The target is a DUF6968 domain-containing protein: MQADRLGKPLFTRTYHYGDGRKLVVRIWNPNKTQAPMFCWYQMGDGSLQRVPGVDPLGALFTAMRAIEMHLSYIRKNTDKELHWKGALPEGELGLPTFYPNDEKKD

The starting nanobody, numbered sequentially along its chain: QVQLVESGGGLVQAGGSLRLSCAASGITLSDHTLAWYRQDPGKQRALVARINTKGKTKYDDSVKGRFTISRDNAKNTVHLQMNSLKPEDTAVYYCNAFNLDKAAFYWGQGTQVTVSS

Modelled complex:
Amino acid sequence: MQADRLGKPLFTRTYHYGDGRKLVVRIWNPNKTQAPMFCWYQMGDGSLQRVPGVDPLGALFTAMRAIEMHLSYIRKNTDKELHWKGALPEGELGLPTFYPNDEKKD
Amino acid sequence: QVQLVESGGGLVQAGGSLRLSCAASGITLSDHTLAWYRQDPGKQRALVARINTKGKTKYDDSVKGRFTISRDNAKNTVHLQMNSLKPEDTAVYYCNAFNLDKAAFYWGQGTQVTVSS
Repeated sequence: MQADRLGKPLFTRTYHYGDGRKLVVRIWNPNKTQAPMFCWYQMGDGSLQRVPGVDPLGALFTAMRAIEMHLSYIRKNTDKELHWKGALPEGELGLPTFYPNDEKKD
Repeated sequence: QVQLVESGGGLVQAGGSLRLSCAASGITLSDHTLAWYRQDPGKQRALVARINTKGKTKYDDSVKGRFTISRDNAKNTVHLQMNSLKPEDTAVYYCNAFNLDKAAFYWGQGTQVTVSS
């Protein structure tokens, strides 16, 4: 599946690696009319990913969490300087970090 | 199918040297940040050395001056020269490649390094 078959993304955001290269994150509109509900997203030029939800909002929220987990993993394990330019506060990735029962994220 | 294969591990006496090699298939390492990690039993993998696509390196403090990471893009390999080995360097060593454009990680299966006193 190639991204151009999904039409225009609902959202895009650009992150930067420490060497200045860009990582463009894309999220597409969730399907709204037929179960199962799902949301497509893409990290840079990587493989398209799809996450399910009980409704379109749930699928979208799950996609944002999956993206945050991926970005945090990159930051922890490779590029500590991975950042969202202009973030407030500085260093924020700007995506939800919710964990049930408030356990610390690795 | 992407595969990273480590070689060059083994048993060596303290003060000795080993050269670890990692060969890739299914990906072109020139597009990747490359690294060696080590894993001790019951612990998370820890960075030993990293080399980015421009050749800039970073080392864990415990190995600075003793270990050297290098890349050979023409042969699609990454290496770790391990000199002045200590028993504390005993671990499983993993090759890692990260493609910046695809945000994708690849891991080898690991090679055992054992340093006897």

Every structure and binding outcome here comes from computation, not from measurement.

We begin with N99D+L100F in the binder's CDR3 loop. Asn99 has no steady contact, while Leu100 packs against the target's Tyr17 and hydrogen-bonds to it through its backbone. Compared with the parent, our best design so far, the pair is predicted to reduce affinity sharply. No reliable pose emerges, so the cause is unclear.

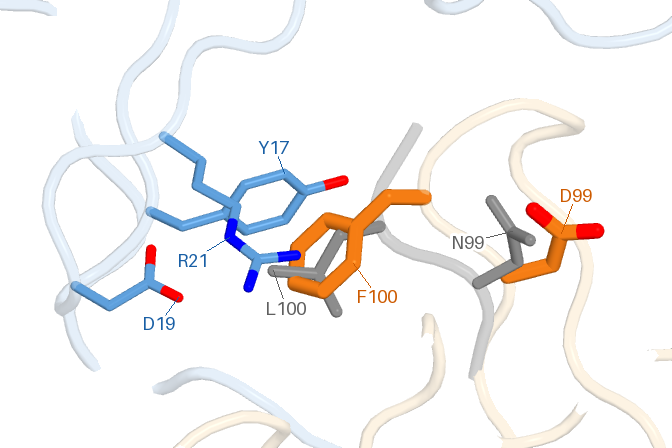
L100F+N99D overlaid on the parent's pose near target Tyr17, Asp19 and Arg21, with old side chains gray, new ones orange and target residues blue. Only one of the repeated predictions is pictured each time, with dashes for its possible hydrogen bonds; the text goes by what most predictions agree on, which may be fewer bonds.

Next is K54E+A104Q. Lys54, in CDR2, grazes the target's Asp19, and Ala104 has no steady partner. Should the binder carry both, its predicted affinity falls. Gln104 stays uninvolved, and Glu54 puts a negative charge near Asp19, which may repel it in this pose. Contacts also shift: the binder gains packing on the target's Asn77, Asp79 and Lys80 but loses some on Arg21.

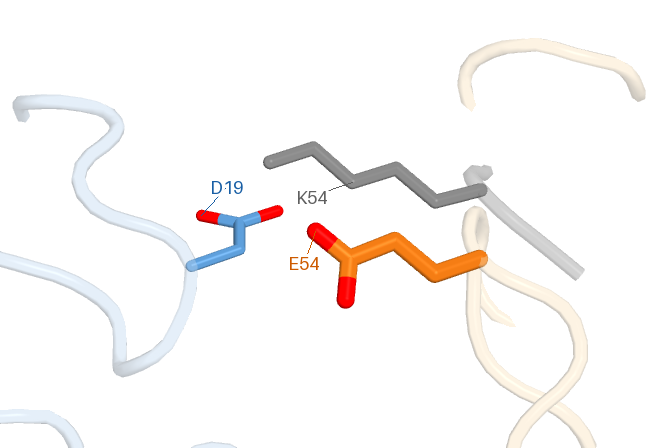
K54E beside target Asp19.

R50Y+T53Y puts two rings into CDR2. Arg50 rests on the target's Thr78, and Thr53 packs against and hydrogen-bonds to the target's Arg21. If tested, this candidate is expected to come out far behind the parent. Its placement is uncertain; perhaps the rings fit these polar spots poorly.

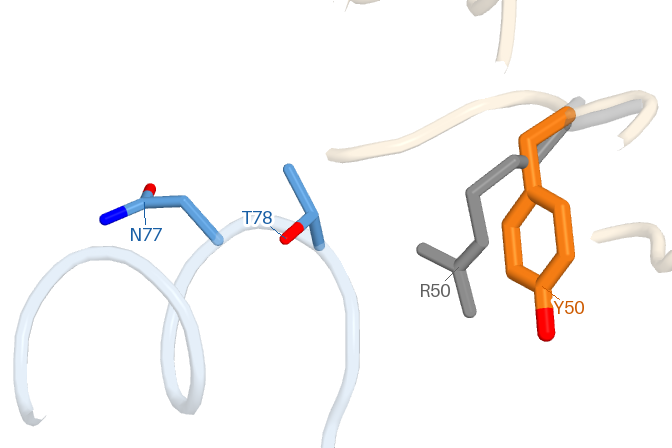
R50Y overlaid on the parent's pose near target Asn77 and Thr78.

Now take F98R+A103S. Phe98 lies against the target's Tyr17, Ile74 and Thr78; Ala103 touches the target's Leu23, and its backbone bonds to His70. The mutations are predicted to weaken binding greatly. There is no dependable pose, but burying charged or polar groups against a largely hydrophobic patch is probably costly.

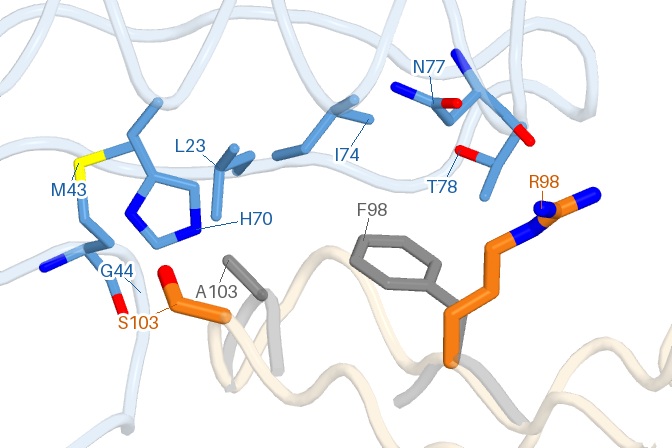
F98R+A103S overlaid on the parent's pose near target Leu23, His70, Ile74 and Thr78.

K54R+L100F changes the lysine that brushes the target's Asp19 and the leucine on its Tyr17. With these mutations, modelled affinity drops steeply. The binder finds no convincing position, and the parent's contacts don't explain why.

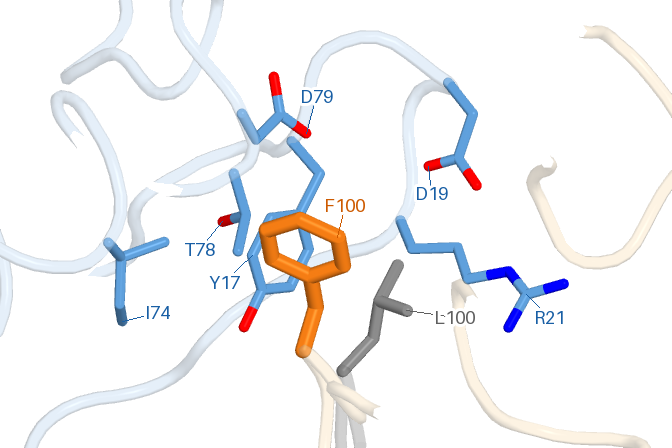
L100F overlaid on the parent's pose near target Tyr17 and Arg21.

In K58N+A103S, Lys58 of CDR2 has no steady contact, while Ala103 meets the target's Leu23 and His70. We expect this candidate to trail the parent badly. The pose is unresolved. Both candidates with Ser103 fare poorly, hinting that a hydroxyl is unwelcome there, though neither isolates it.

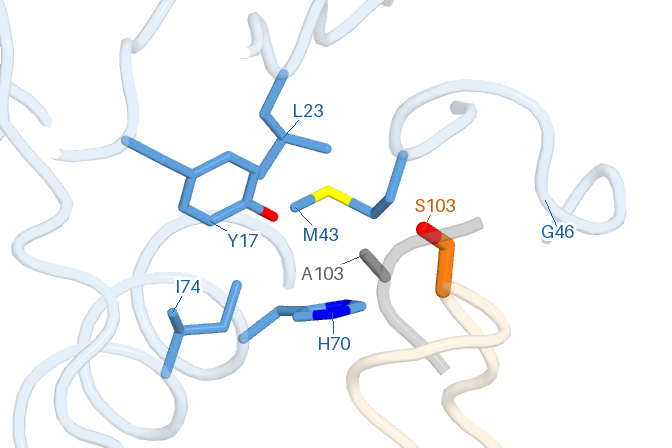
A103S near target Leu23, Met43 and His70.

Consider R50S+T53E+K102L+F105N. Arg50 and Thr53 touch the target's Thr78 and Arg21, respectively. Lys102 lies along the target's Asp45 and Gly46, and Phe105 covers its Tyr73, Ile74 and Thr78. Together, the mutations are predicted to cut affinity severely. No trustworthy pose remains; losing the ring that covers the target's helix is one plausible cause among several.

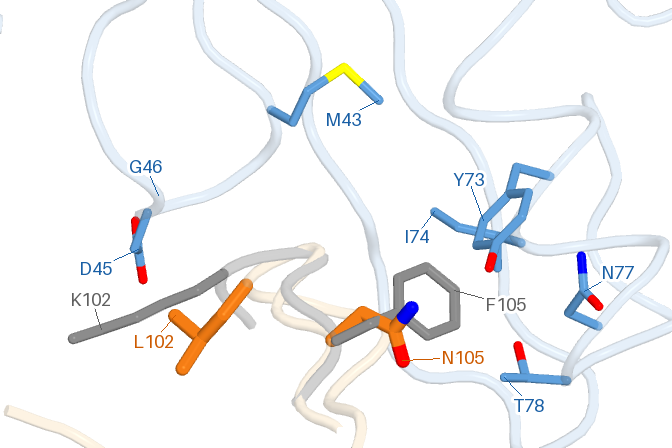
F105N+K102L overlaid on the parent's pose near target Asp45, Gly46, Tyr73 and Ile74.

F98M+L100Y alters two binder residues that pack on the target's Tyr17. Should the binder carry them, its computed affinity falls a long way. The model cannot place it confidently. Flexible methionine may be a poor substitute for a flat ring, or the tyrosine may not fit.

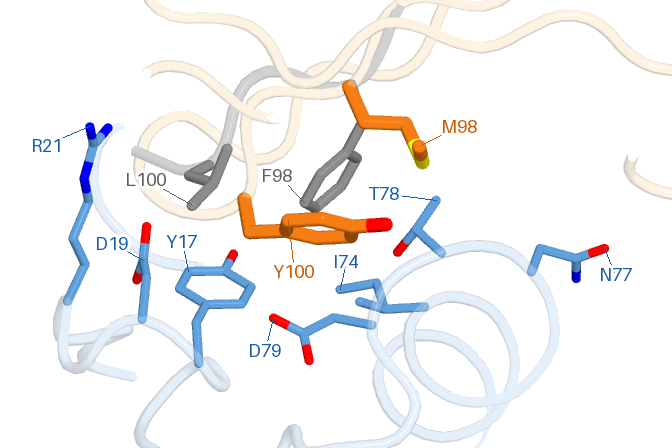
L100Y+F98M overlaid on the parent's pose near target Tyr17, Arg21 and Ile74.

With N96D+A103G, we change Asn96, which has no steady contact, and remove Ala103's methyl group from beside the target's Leu23. The prediction puts this candidate behind the parent, with no secure pose. Glycine could sacrifice packing and loosen the loop, though the added charge may also matter.

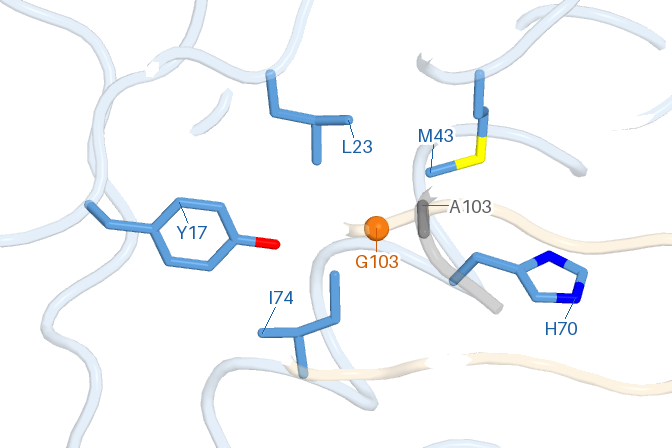
A103G near target Leu23 and His70.

F98W+L100I enlarges the ring against the target's Tyr17, Ile74 and Thr78, and reshapes the leucine on Tyr17. Relative to the parent, it is predicted to lose much of its affinity. The pose is uncertain. Both replacements are hydrophobic, which suggests that shape matters too.

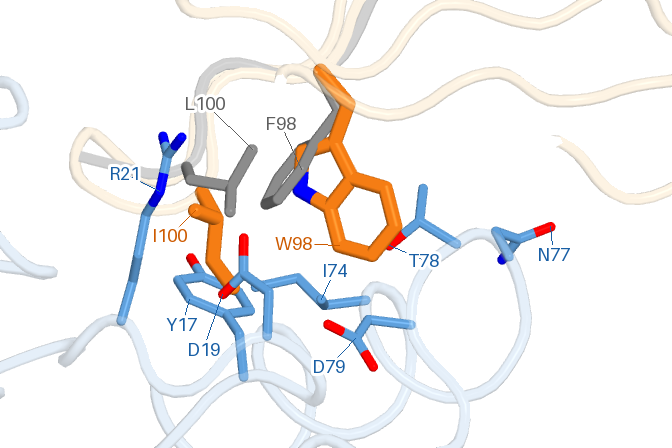
F98W+L100I overlaid on the parent's pose near target Tyr17, Ile74 and Thr78.

R50A+L100T shortens the side chains resting on the target's Thr78 and Tyr17. If the binder takes both, its predicted affinity plunges. No clear pose forms, possibly because the smaller residues cannot reach their partners.

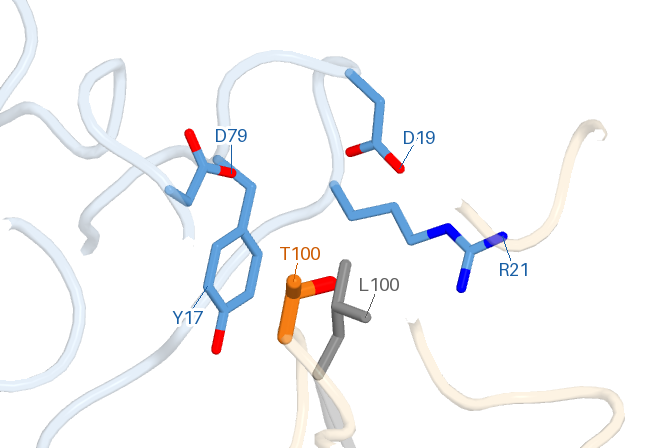
L100T overlaid on the parent's pose near target Tyr17 and Arg21.

Then comes L100V+D101I. Leu100 sits on the target's Tyr17; Asp101 makes a backbone-to-backbone hydrogen bond with the target's Asp45, despite their like charges. In a test, we would expect this candidate to finish well behind the parent. It has no reliable placement. Two side chains branching close to the backbone might distort this hydrogen-bonded stretch.

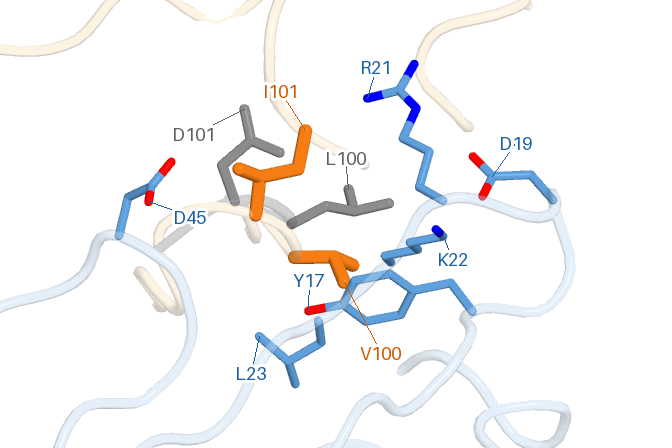
L100V+D101I overlaid on the parent's pose near target Tyr17 and Asp45.

T53W+F105Q replaces the threonine bonded to the target's Arg21 and the ring on its Tyr73, Ile74 and Thr78. The pair is predicted to lower affinity drastically, and the pose is indeterminate. Polar glutamine probably covers that helix poorly, although tryptophan's bulk could contribute.

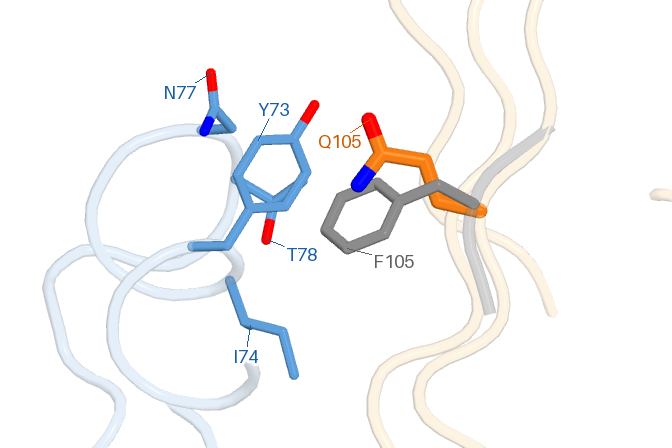
F105Q overlaid on the parent's pose near target Tyr73, Ile74 and Thr78.

H32M+T33Q+N52S+N99D spans all three CDR loops, at positions with no steady target contact. Should the binder carry these, its predicted affinity rises, and this candidate becomes the parent. Gln33 now hydrogen-bonds to the backbone of the target's Asn77 and packs on Thr78; the other three remain out of steady contact. Packing on the target's Arg21 passes from the binder's Thr53 to Leu100. Glutamine's longer reach is a plausible explanation, but the four mutations share the credit.

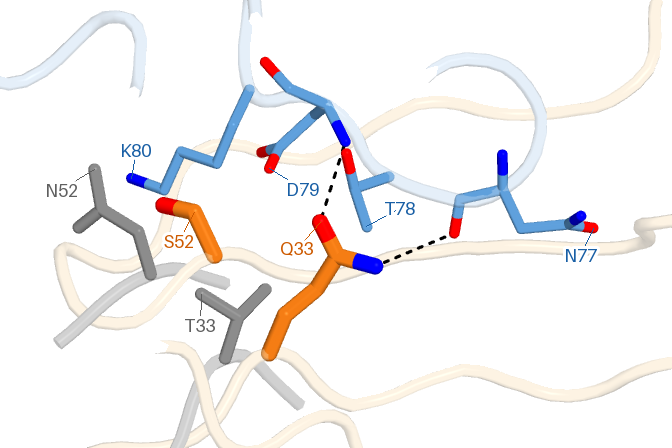
T33Q+N52S near target Asn77, Thr78 and Asp79.

On that background, we try K58R+L100F. Lys58 has no steady partner, and Leu100 touches the target's Tyr17 and Arg21. If tested, the candidate is expected to come out ahead of the parent, so both mutations carry forward. Phe100 keeps the backbone bond and packing and also reaches the target's Lys80. Arg58 makes no steady contact, and the binder's Arg50 loses a bond to the target's Thr78 backbone. A broad ring may suit the long stems of arginine and lysine. Yet L100F appeared in two poor candidates, so its value seems to depend on the surrounding sequence.

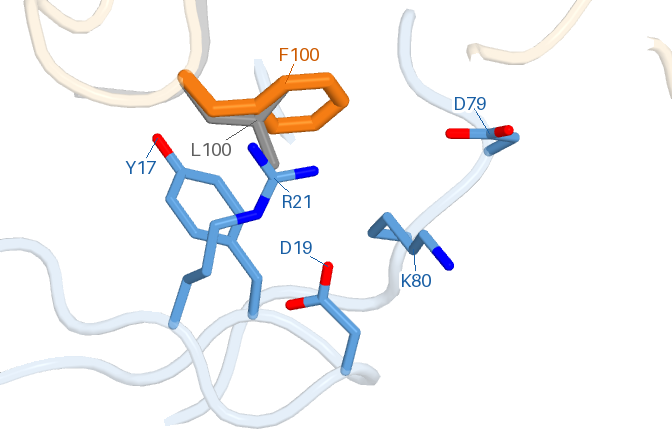
L100F near target Tyr17, Arg21 and Lys80.

Now to Q33Y+D101S. In this parent, Gln33 bonds to the backbone of the target's Asn77 and Asp79 and packs on Thr78, while Asp101 pairs with the target's Asp45 backbone. These mutations are predicted to reduce affinity greatly. Ser101 keeps its backbone bond. Tyr33 packs on the target's Thr78 and Asp79 and bonds to Asp79, but the bond to Asn77 is gone. That loss may matter, although the serine cannot be ruled out.

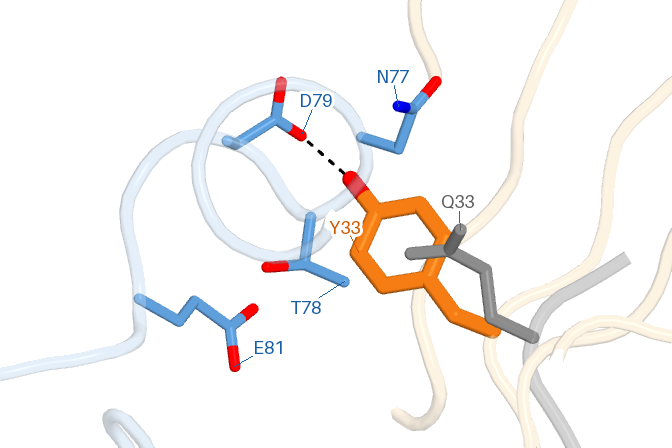
Q33Y near target Asn77, Thr78 and Asp79.

R50E+F98L reverses the charge resting on the target's Thr78 and removes the ring against its Tyr17, Ile74 and Thr78. With both in place, modelled affinity falls sharply, and no credible pose appears. Glutamate may be repelled by the target's nearby Asp79, and leucine may underfill the ring's space.

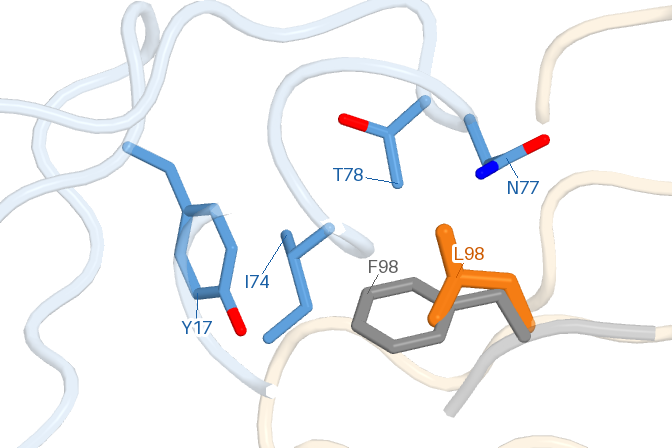
F98L overlaid on the parent's pose near target Tyr17, Ile74 and Thr78.

K54D+A104Q changes two binder residues that have no steady contact in this parent. We expect this candidate to outperform the parent, and it takes over that role. Neither new residue engages the target, but the binder's Arg50 gains packing and a hydrogen bond to the backbone of the target's Asn77. The benefit may be indirect. The similar K54E+A104Q was predicted to weaken binding when position 54 lay near the target's Asp19, so context may again matter.

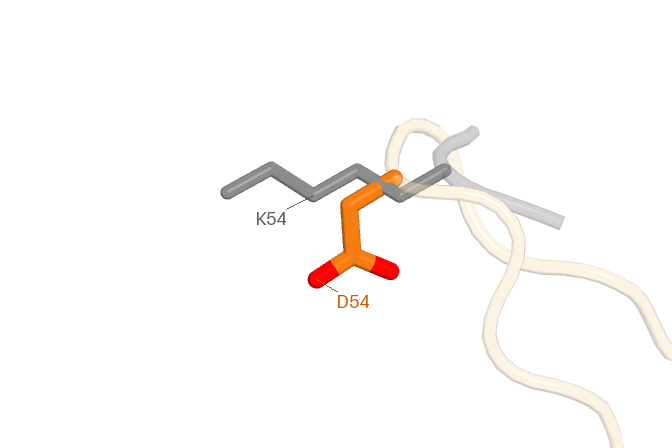
K54D, with no target residue close enough to draw.

Take T53S+F100L+D101Y+F105V. Thr53 only skims the target's Arg21, and Phe100 lies on its Tyr17, Arg21 and Lys80. Asp101 bonds to the target's Asp45, and Phe105 covers its Tyr73, Ile74 and Asn77. Compared with the parent, this set is predicted to reduce affinity heavily. There is no dependable pose; shrinking two rings at once probably removes too much packing.

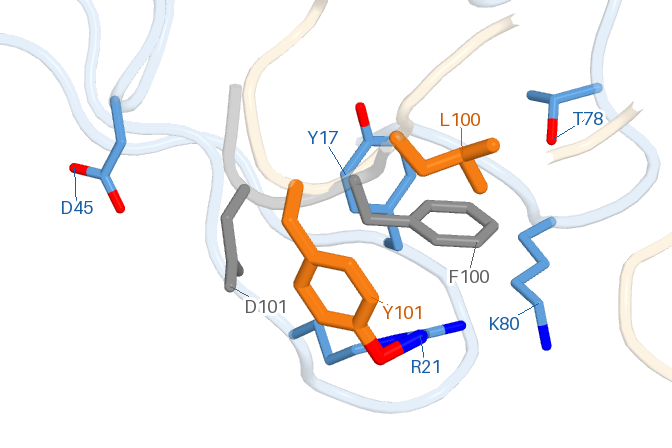
F100L+D101Y near target Tyr17, Arg21, Asp45 and Lys80.

The best design overall carries H32M+T33Q+N52S+K54D+K58R+N99D+L100F+A104Q. It is predicted to bind far better than the start, with moderate confidence in the modelled interface.

Its sequence is: QVQLVESGGGLVQAGGSLRLSCAASGITLSDMQLAWYRQDPGKQRALVARISTDGKTRYDDSVKGRFTISRDNAKNTVHLQMNSLKPEDTAVYYCNAFDFDKAQFYWGQGTQVTVSS

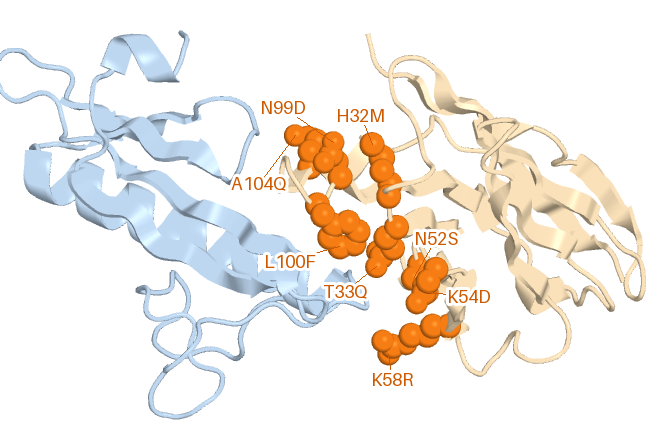
The final complex, with the target pale blue, the binder pale orange and side chains that differ from the start as orange spheres.

So what does this target want? The predictions favor a CDR3 with three phenylalanines: Phe98 against the target's Tyr17, Ile74 and Thr78; Phe105 along the helix at Tyr73, Ile74 and Asn77; and, in the later background, Phe100 across Tyr17, Arg21 and Lys80. They keep the binder's small, nonpolar Ala103 beside the target's Leu23, and its Lys102 along Asp45 and Gly46. The backbone at binder positions 100, 101 and 103 bonds to the target's Tyr17, Asp45 and His70, respectively.

Around the target's Asn77 to Asp79, the predictions favor long polar side chains. The binder's Gln33 and Arg50 bond to the target's backbone, its framework Tyr37 bonds to Asn77, and Arg50 forms a salt bridge with Asp79.

They disfavor candidates that replace the binder's Arg50, Thr53, Phe98, Asp101, Ala103 or Phe105, or put valine, isoleucine, threonine or tyrosine at 100. Since mutations always come in groups, these are cautions about combinations. The predicted gains come from keeping that core and varying the positions around it.